# Editing a nanobody against a cupin protein

The target is a cupin type-1 domain-containing protein from the bacterium Blastopirellula marina. The binder, a nanobody, sits on a patch of strands and neighbouring loops.

Target sequence: MDIVNLNDAPPFTTKDGSEIRELLAHRNSCIEKQSLAEARLPPGTSTTAHYHPKTEEIYYITHGQGRMQIGDELKDVVVGDSIAIPPGQVHQITNTGSETLRLLCCCAPAYEHDDTILVEPEEG

Starting nanobody: QVQLQESGGGLVQAGGSLRLSCAASGNISVSNNMGWYRQAPGKEREFVAAIFGDGATSYADSVKGRFTISRDNAKNTVYLQMNSLKPEDTAVYYCASLFYGYWGQGTQVTVSS

Predicted complex (target, then binder):
Amino acid sequence: MDIVNLNDAPPFTTKDGSEIRELLAHRNSCIEKQSLAEARLPPGTSTTAHYHPKTEEIYYITHGQGRMQIGDELKDVVVGDSIAIPPGQVHQITNTGSETLRLLCCCAPAYEHDDTILVEPEEG
Amino acid sequence: QVQLQESGGGLVQAGGSLRLSCAASGNISVSNNMGWYRQAPGKEREFVAAIFGDGATSYADSVKGRFTISRDNAKNTVYLQMNSLKPEDTAVYYCASLFYGYWGQGTQVTVSS
């Protein structure tokens, strides 16, 4: 039985700048088609805008509050919100609260580092 | 190369006001998500204010009601109006493009008691 406790998962920083704890993925369990991680953002910090060509994501907000951007749409998000992110959609989340923003990231297909593409400013 | 340039810092007495400016280069638009941050000596950088692409704003609790973030898209410039300044507001203030993850060089604000 593959069980990972959040408090035992080692943190790392991803391309988008968030602190990630990988909970279940193909690298550490029998799960191959999807992945689950927790992302954390200190107050006032933001992920860098990015997209995933292959993967759809669900964010589930467990602590704090934020401002979510998907494409040109911006919305406030709070504890208990679930956020659907289609493949190929540029997205960014900012912690607008005074506590650490924590959220679960569900990915299908499973998260791969090379499936995360950062958005760059246009060359003039 | 620096693409965000802060200005308007300086020495001010407690209770006073300052307006900070952040001029962005032509390939960074201030119409995207922008923010102000600050770092006091020996402390971590902390959030001050953000302005989002739709015009919504967010403020740290310590500055609500005293500071106002705004922007002028025609001048490609973001502002931070700081009123009722306290010695605790003393820090280097940084402008950031949240969307692209770029930061300015910072401007010093010193509030004397």

The target's strands contribute Arg67, Gln69, Leu74, Gln92 and Thr94 to the site. Its loops add Gly44 through Ala49, Val90, Thr96 and a stretch near the C-terminus that includes Val119 through Glu122. Numbering runs sequentially along each chain, without an antibody scheme.

Every structure and outcome here reflects a computed view of the interface, not a lab result. Each mutant is built on, and compared with, the best design so far, called the current lead.

## p.Leu98Arg + p.Phe99Trp

In the binder's CDR3 loop, Leu98 rests on target Ser46 and makes a backbone hydrogen bond to Gln92. Binder Phe99 pairs its backbone with that of target Ala49 and lies against Ala49 and Val119. The edits are predicted to help binding, and this mutant becomes the current lead.

Both backbone bonds survive. Arg98 adds hydrogen bonds to target Ser46 and the Gly44 backbone, while Trp99 trades target Val119 for Gln69, Val90 and Gln92. Binder Asn33 also switches from target Gln69 to Ser46 and Thr94. Extra hydrogen bonds and a broader ring could each contribute.

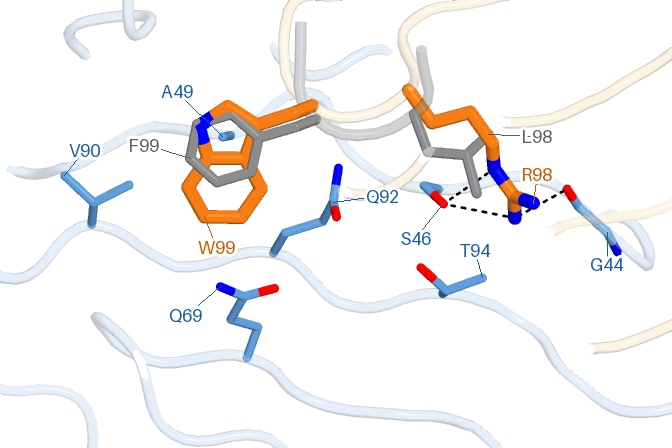
p.Leu98Arg + p.Phe99Trp, with old side chains gray, new ones orange, and target residues including Gly44, Ser46, Ala49 and Gln92 blue. Dashes in these pictures mark polar contacts in a single prediction; a bond that most other predictions lack is treated as absent in the text.

## p.Trp99Phe + p.Gly101Asn

Binder Trp99 covers target Ala49, Gln69, Val90 and Gln92, while Gly101, also in CDR3, grazes target Thr48. Predicted affinity is greatly decreased relative to the current lead.

Phe99 retains only its contacts with target Ala49, and Asn101 gains nothing. The smaller ring is a likely cause, though replacing a flexible glycine may also strain the loop.

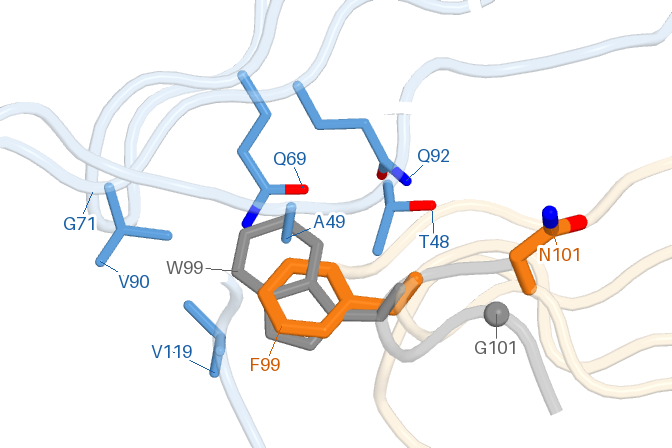
p.Trp99Phe + p.Gly101Asn beside target Thr48, Ala49, Gln69, Val90 and Gln92.

## p.Ser58Asn + p.Tyr102Leu

Ser58, in the binder's CDR2, just reaches target Thr96. Tyr102, in CDR3, hydrogen-bonds to target Glu120 and leans on Pro121. With these edits, modelled binding rises, and both are carried forward.

Asn58 settles against target Thr96 and hydrogen-bonds to its backbone, whereas Leu102 keeps only a faint touch on target Pro121. Binder Arg98 shifts a hydrogen bond from the backbone of target Gly44 to that of Ser46. The longer amide at 58 plausibly outweighs the lost tyrosine contacts, but neither edit is tested alone.

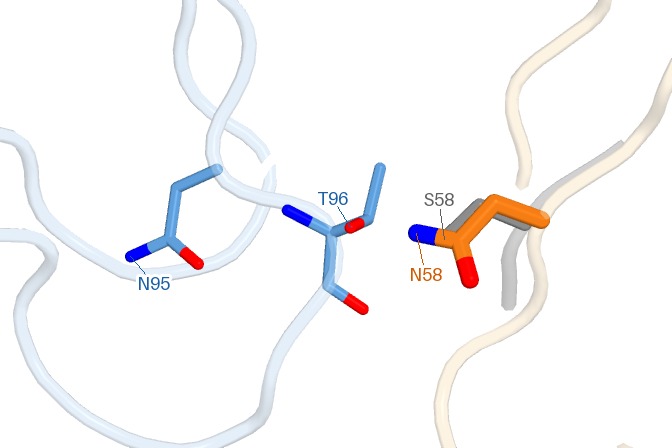
p.Ser58Asn beside target Asn95 and Thr96.

## p.Asn58Thr + p.Gly101Pro

Binder Asn58 holds the backbone of target Thr96, and binder Gly101 brushes target Thr48. The pair is expected to hinder binding severely.

The mutant cannot be placed reliably on the target, so its contacts are unknown. Threonine may be too short for the hydrogen bond, or proline may force CDR3 out of shape.

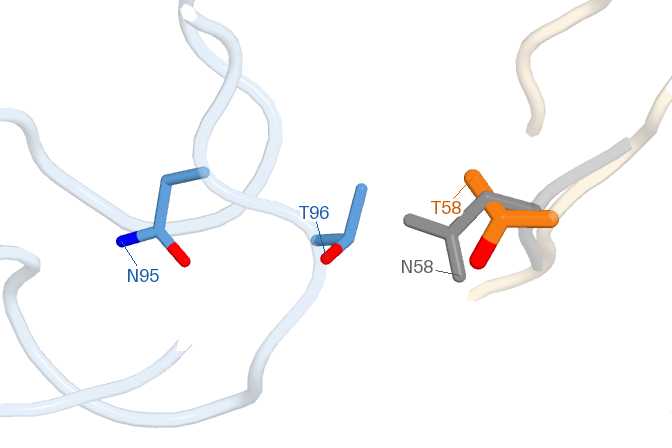
p.Asn58Thr, laid onto the current lead's pose, near target Asn95 and Thr96.

## p.Ile28His + p.Phe52Tyr

In the binder's CDR1, Ile28 touches target Pro121. In CDR2, Phe52 nestles among target Arg67, Leu74, Thr94 and Thr96. Computed affinity falls far below that of the current lead.

No dependable binding arrangement emerges. Both edits add polar groups to nonpolar side chains, and a buried hydroxyl at 52 could be costly, though either edit might be responsible.

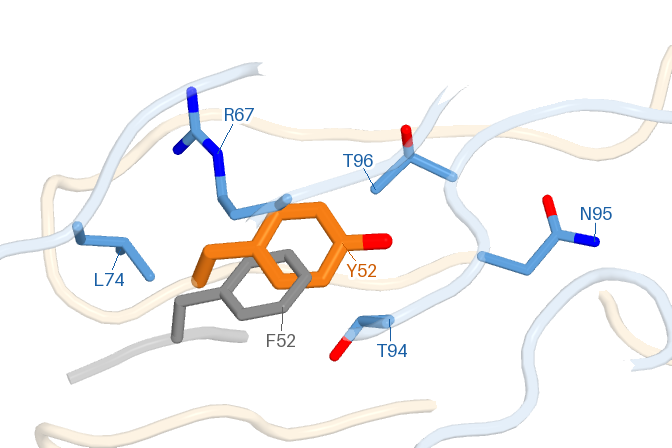
p.Phe52Tyr among target Arg67, Leu74, Thr94 and Thr96.

## p.Tyr100Arg

Tyr100, in the binder's CDR3, lies along target Val119, Glu120 and Pro121. With arginine here, predicted binding drops sharply.

The nanobody's position becomes uncertain. Arginine might seem a natural partner for target Glu120, but a flexible, charged chain probably cannot replace a flat ring against valine and proline.

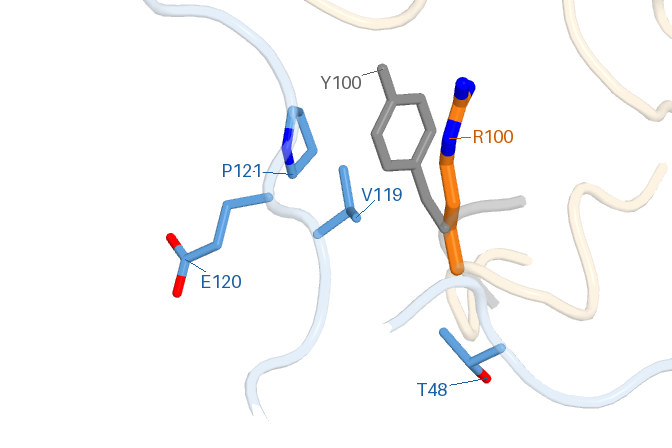
p.Tyr100Arg, overlaid on the current lead's pose, beside target Val119, Glu120 and Pro121.

## p.Asn32Tyr

Asn32, in the binder's CDR1, makes only glancing contact with target Gln69. This edit is predicted to help binding, and it joins the current lead.

Tyr32 has no consistent contact with the target. Binder Arg98 regains its bond to the target Gly44 backbone, but binder Asn33 and Arg98 lose bonds to target Ser46, and binder Asn58 loses its bond to target Thr96. These contacts do not explain the gain.

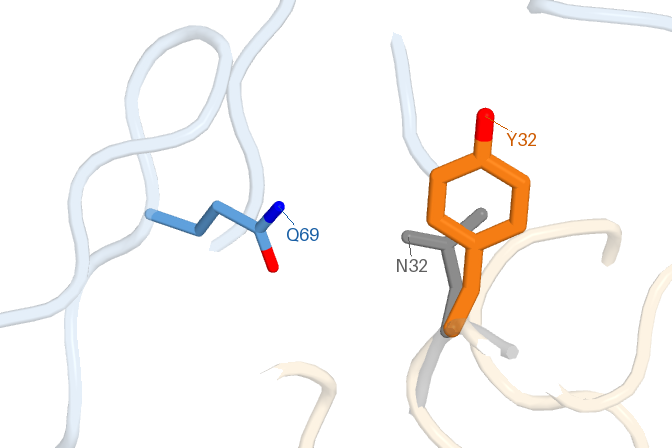
p.Asn32Tyr near target Gln69.

## p.Asp54Ser + p.Asn58Asp

Asp54, in the binder's CDR2, forms a salt bridge with target Arg67 and touches Leu74. Binder Asn58 still rests on target Thr96. Modelled affinity is much lower than the current lead's.

The complex is too uncertain to show contacts. Serine cannot form the salt bridge, and a negative charge at 58 apparently does not stand in for one at 54.

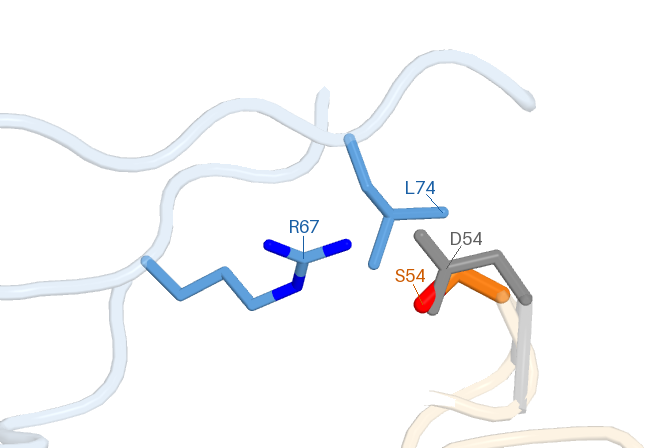
p.Asp54Ser, laid onto the current lead's pose, beside target Arg67 and Leu74.

## p.Gly53Ser + p.Tyr100Leu

Gly53, in the binder's CDR2, skims target Leu74, while binder Tyr100 spans target Val119 to Pro121. Given both edits, expected binding drops steeply.

There is no trustworthy placement to inspect. Leucine is hydrophobic but lacks tyrosine's flat face, and serine may crowd the CDR2 turn. The two effects cannot be separated.

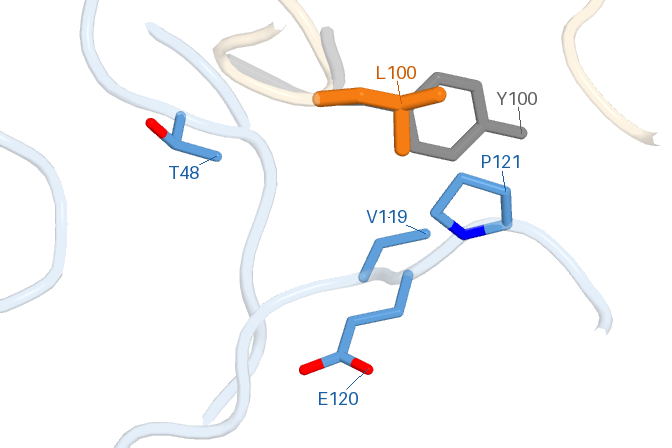
p.Tyr100Leu, overlaid on the current lead's pose, near target Val119, Glu120 and Pro121.

## p.Tyr100Trp

A larger aromatic replaces binder Tyr100, which lies against target Val119, Glu120 and Pro121. The edit is computed to hinder binding.

Trp100 touches the same residues, and contacts appear elsewhere, including a restored hydrogen bond from binder Asn58 to target Thr96. The contacts therefore do not account for the decline. The bulkier ring may simply fit less comfortably.

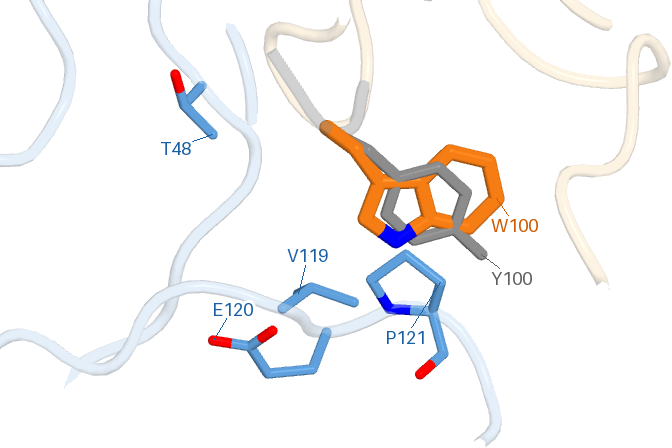
p.Tyr100Trp beside target Thr48, Val119, Glu120 and Pro121.

## p.Ala56Val + p.Tyr100Arg

Ala56, in the binder's CDR2, lightly touches target Arg67, and binder Tyr100 covers target Val119 to Pro121. Predicted affinity is greatly decreased relative to the current lead.

No clear binding mode is found. Since p.Tyr100Arg alone fares similarly, it probably suffices to explain the loss, and valine at 56 offers no rescue.

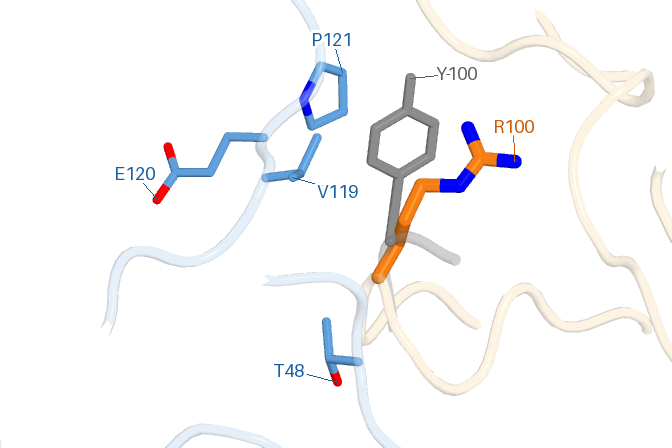
p.Tyr100Arg, laid onto the current lead's pose, with target Thr48 and Val119 to Pro121.

## p.Asp54Trp

Binder Asp54 pairs with the positive charge of target Arg67 and sits against Leu74. With tryptophan in its place, modelled binding plunges.

The mutant has no reliable position on the target. The edit removes the charge and adds considerable bulk, and either change could disrupt the fit of CDR2.

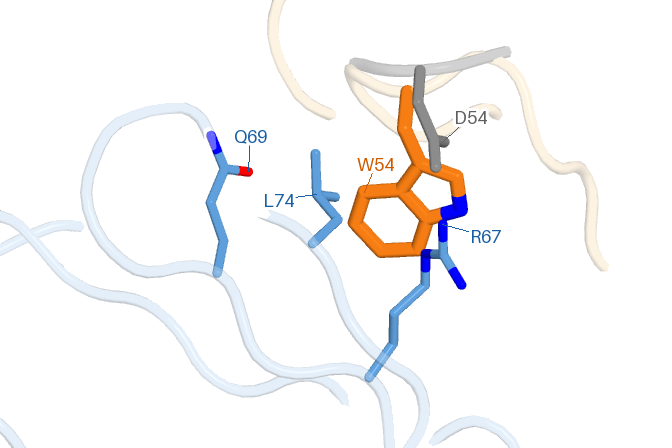
p.Asp54Trp, overlaid on the current lead's pose, near target Arg67, Gln69 and Leu74.

## p.Arg98Leu + p.Tyr100Phe

Binder Arg98 hydrogen-bonds to the target Gly44 backbone and, through its own backbone, to target Gln92. Binder Tyr100 lies on target Val119 to Pro121. Together the edits are predicted to hinder binding strongly.

Leu98 keeps the bond to target Gln92 but loses Gly44, and binder Asn33 swaps target Thr94 for Gln69. Phe100 preserves the ring contacts. That points toward the missing arginine, although the tyrosine hydroxyl may matter too.

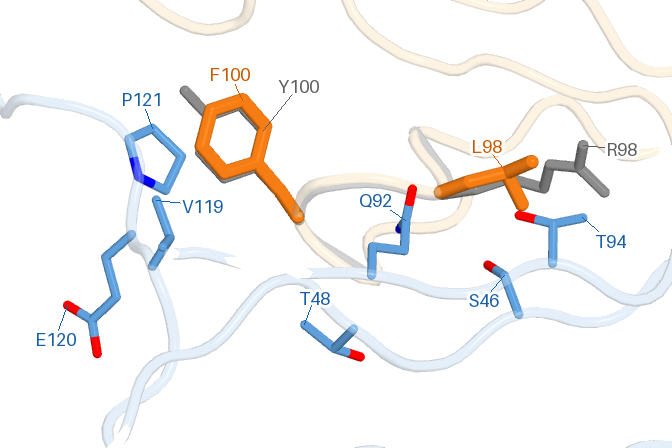
p.Arg98Leu + p.Tyr100Phe with target Ser46, Gln92, Thr94 and Val119 to Pro121.

## p.Arg98Ser + p.Leu102Phe

Binder Arg98 links target Gly44 and Gln92, while binder Leu102 scarcely reaches target Pro121. Computed affinity is far lower than the current lead's.

The interface can no longer be modelled with confidence. Serine is probably too short to reach target Gly44. Earlier leads accommodate an aromatic at 102, which makes position 98 the likelier cause.

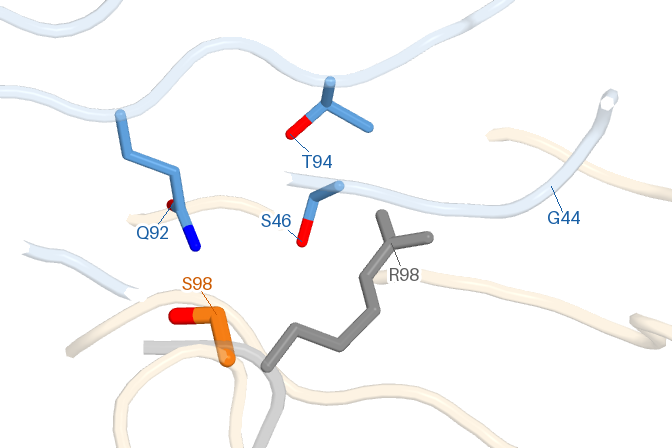
p.Arg98Ser, laid onto the current lead's pose, near target Gly44, Ser46 and Gln92.

## p.Tyr100His

Binder Tyr100, the ring against target Val119, Glu120 and Pro121, becomes histidine. Expected binding drops a long way.

The mutant's placement is doubtful. Aromatic character alone seems insufficient, perhaps because histidine is too small and polar to cover the target's valine and proline.

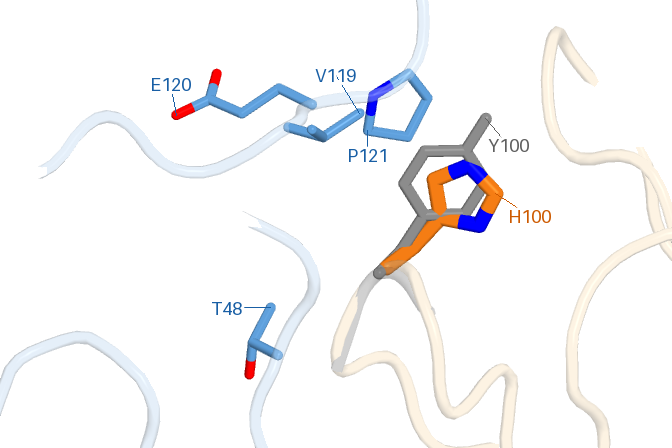
p.Tyr100His, overlaid on the current lead's pose, beside target Val119, Glu120 and Pro121.

## p.Asp54Val

Binder Asp54 meets both charged Arg67 and nonpolar Leu74 on the target. Valine here is predicted to hinder binding severely.

No convincing complex forms in the prediction. Valine is close to aspartate in size, so the lost salt bridge is a better shared explanation than bulk for this mutant and p.Asp54Trp.

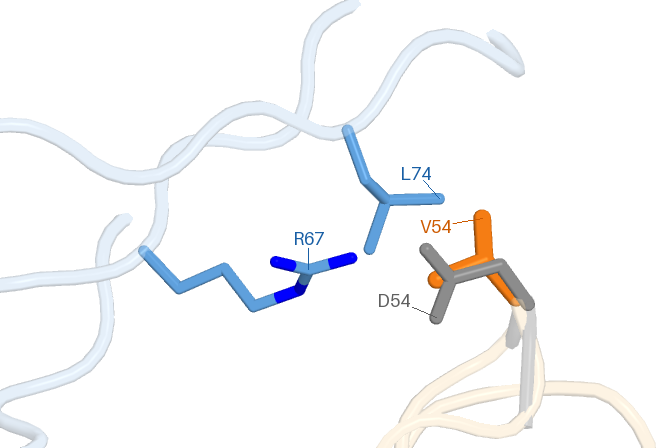
p.Asp54Val, laid onto the current lead's pose, beside target Arg67 and Leu74.

## p.Asp54Glu + p.Trp99His

Binder Asp54 bridges to target Arg67, and binder Trp99 spreads over target Ala49, Gln69, Val90 and Gln92. Modelled affinity is sharply decreased relative to the current lead.

The new contacts cannot be assigned reliably. Glutamate keeps the charge but may overshoot its partner, while histidine offers less surface than tryptophan. Whether glutamate alone would be tolerated remains open.

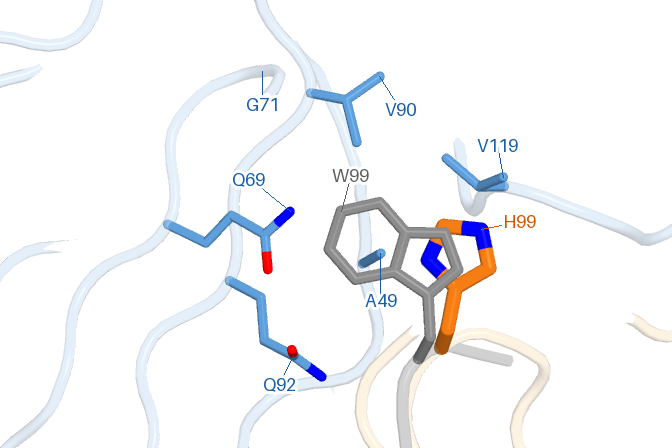
p.Trp99His, overlaid on the current lead's pose, among target Ala49, Gln69, Val90 and Gln92.

## What this target wants from a binder

The best design carries p.Asn32Tyr + p.Ser58Asn + p.Leu98Arg + p.Phe99Trp + p.Tyr102Leu. It is predicted to bind far better than the starting nanobody, with a confidently modelled interface.

Final sequence: QVQLQESGGGLVQAGGSLRLSCAASGNISVSYNMGWYRQAPGKEREFVAAIFGDGATNYADSVKGRFTISRDNAKNTVYLQMNSLKPEDTAVYYCASRWYGLWGQGTQVTVSS

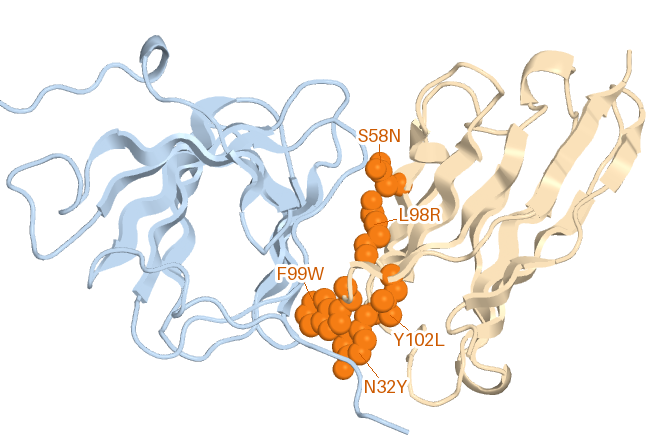
The whole final complex, with the target pale blue, the binder pale orange, and side chains that differ from the start as orange spheres.

In CDR3, the predictions favor a long hydrogen-bond donor followed by two aromatics. Arg98 reaches the target Gly44 backbone, Trp99 covers the target patch around Ala49 and Val90, and Tyr100 lies along target Val119 to Pro121. The evidence is most direct at 100, where single edits show that tryptophan costs something and histidine or arginine much more. Support for 98 and 99 comes from paired edits.

In CDR2, they favor a short acid at 54 facing target Arg67 and, less certainly, phenylalanine at 52 and asparagine at 58 beside target Thr96. Tyrosine at 32 in CDR1 is favored without an evident contact. Binder Asn27, Ile28 and Asn33 complete the interface, along with framework Tyr37 and Phe47 at target Gly44, though none is tested alone.

The predictions argue against removing the charge at 54, shortening Arg98 or shrinking the rings at 99 and 100. Replacing the glycines at 53 and 101 also calls for caution, although each such edit comes with another that could explain the loss.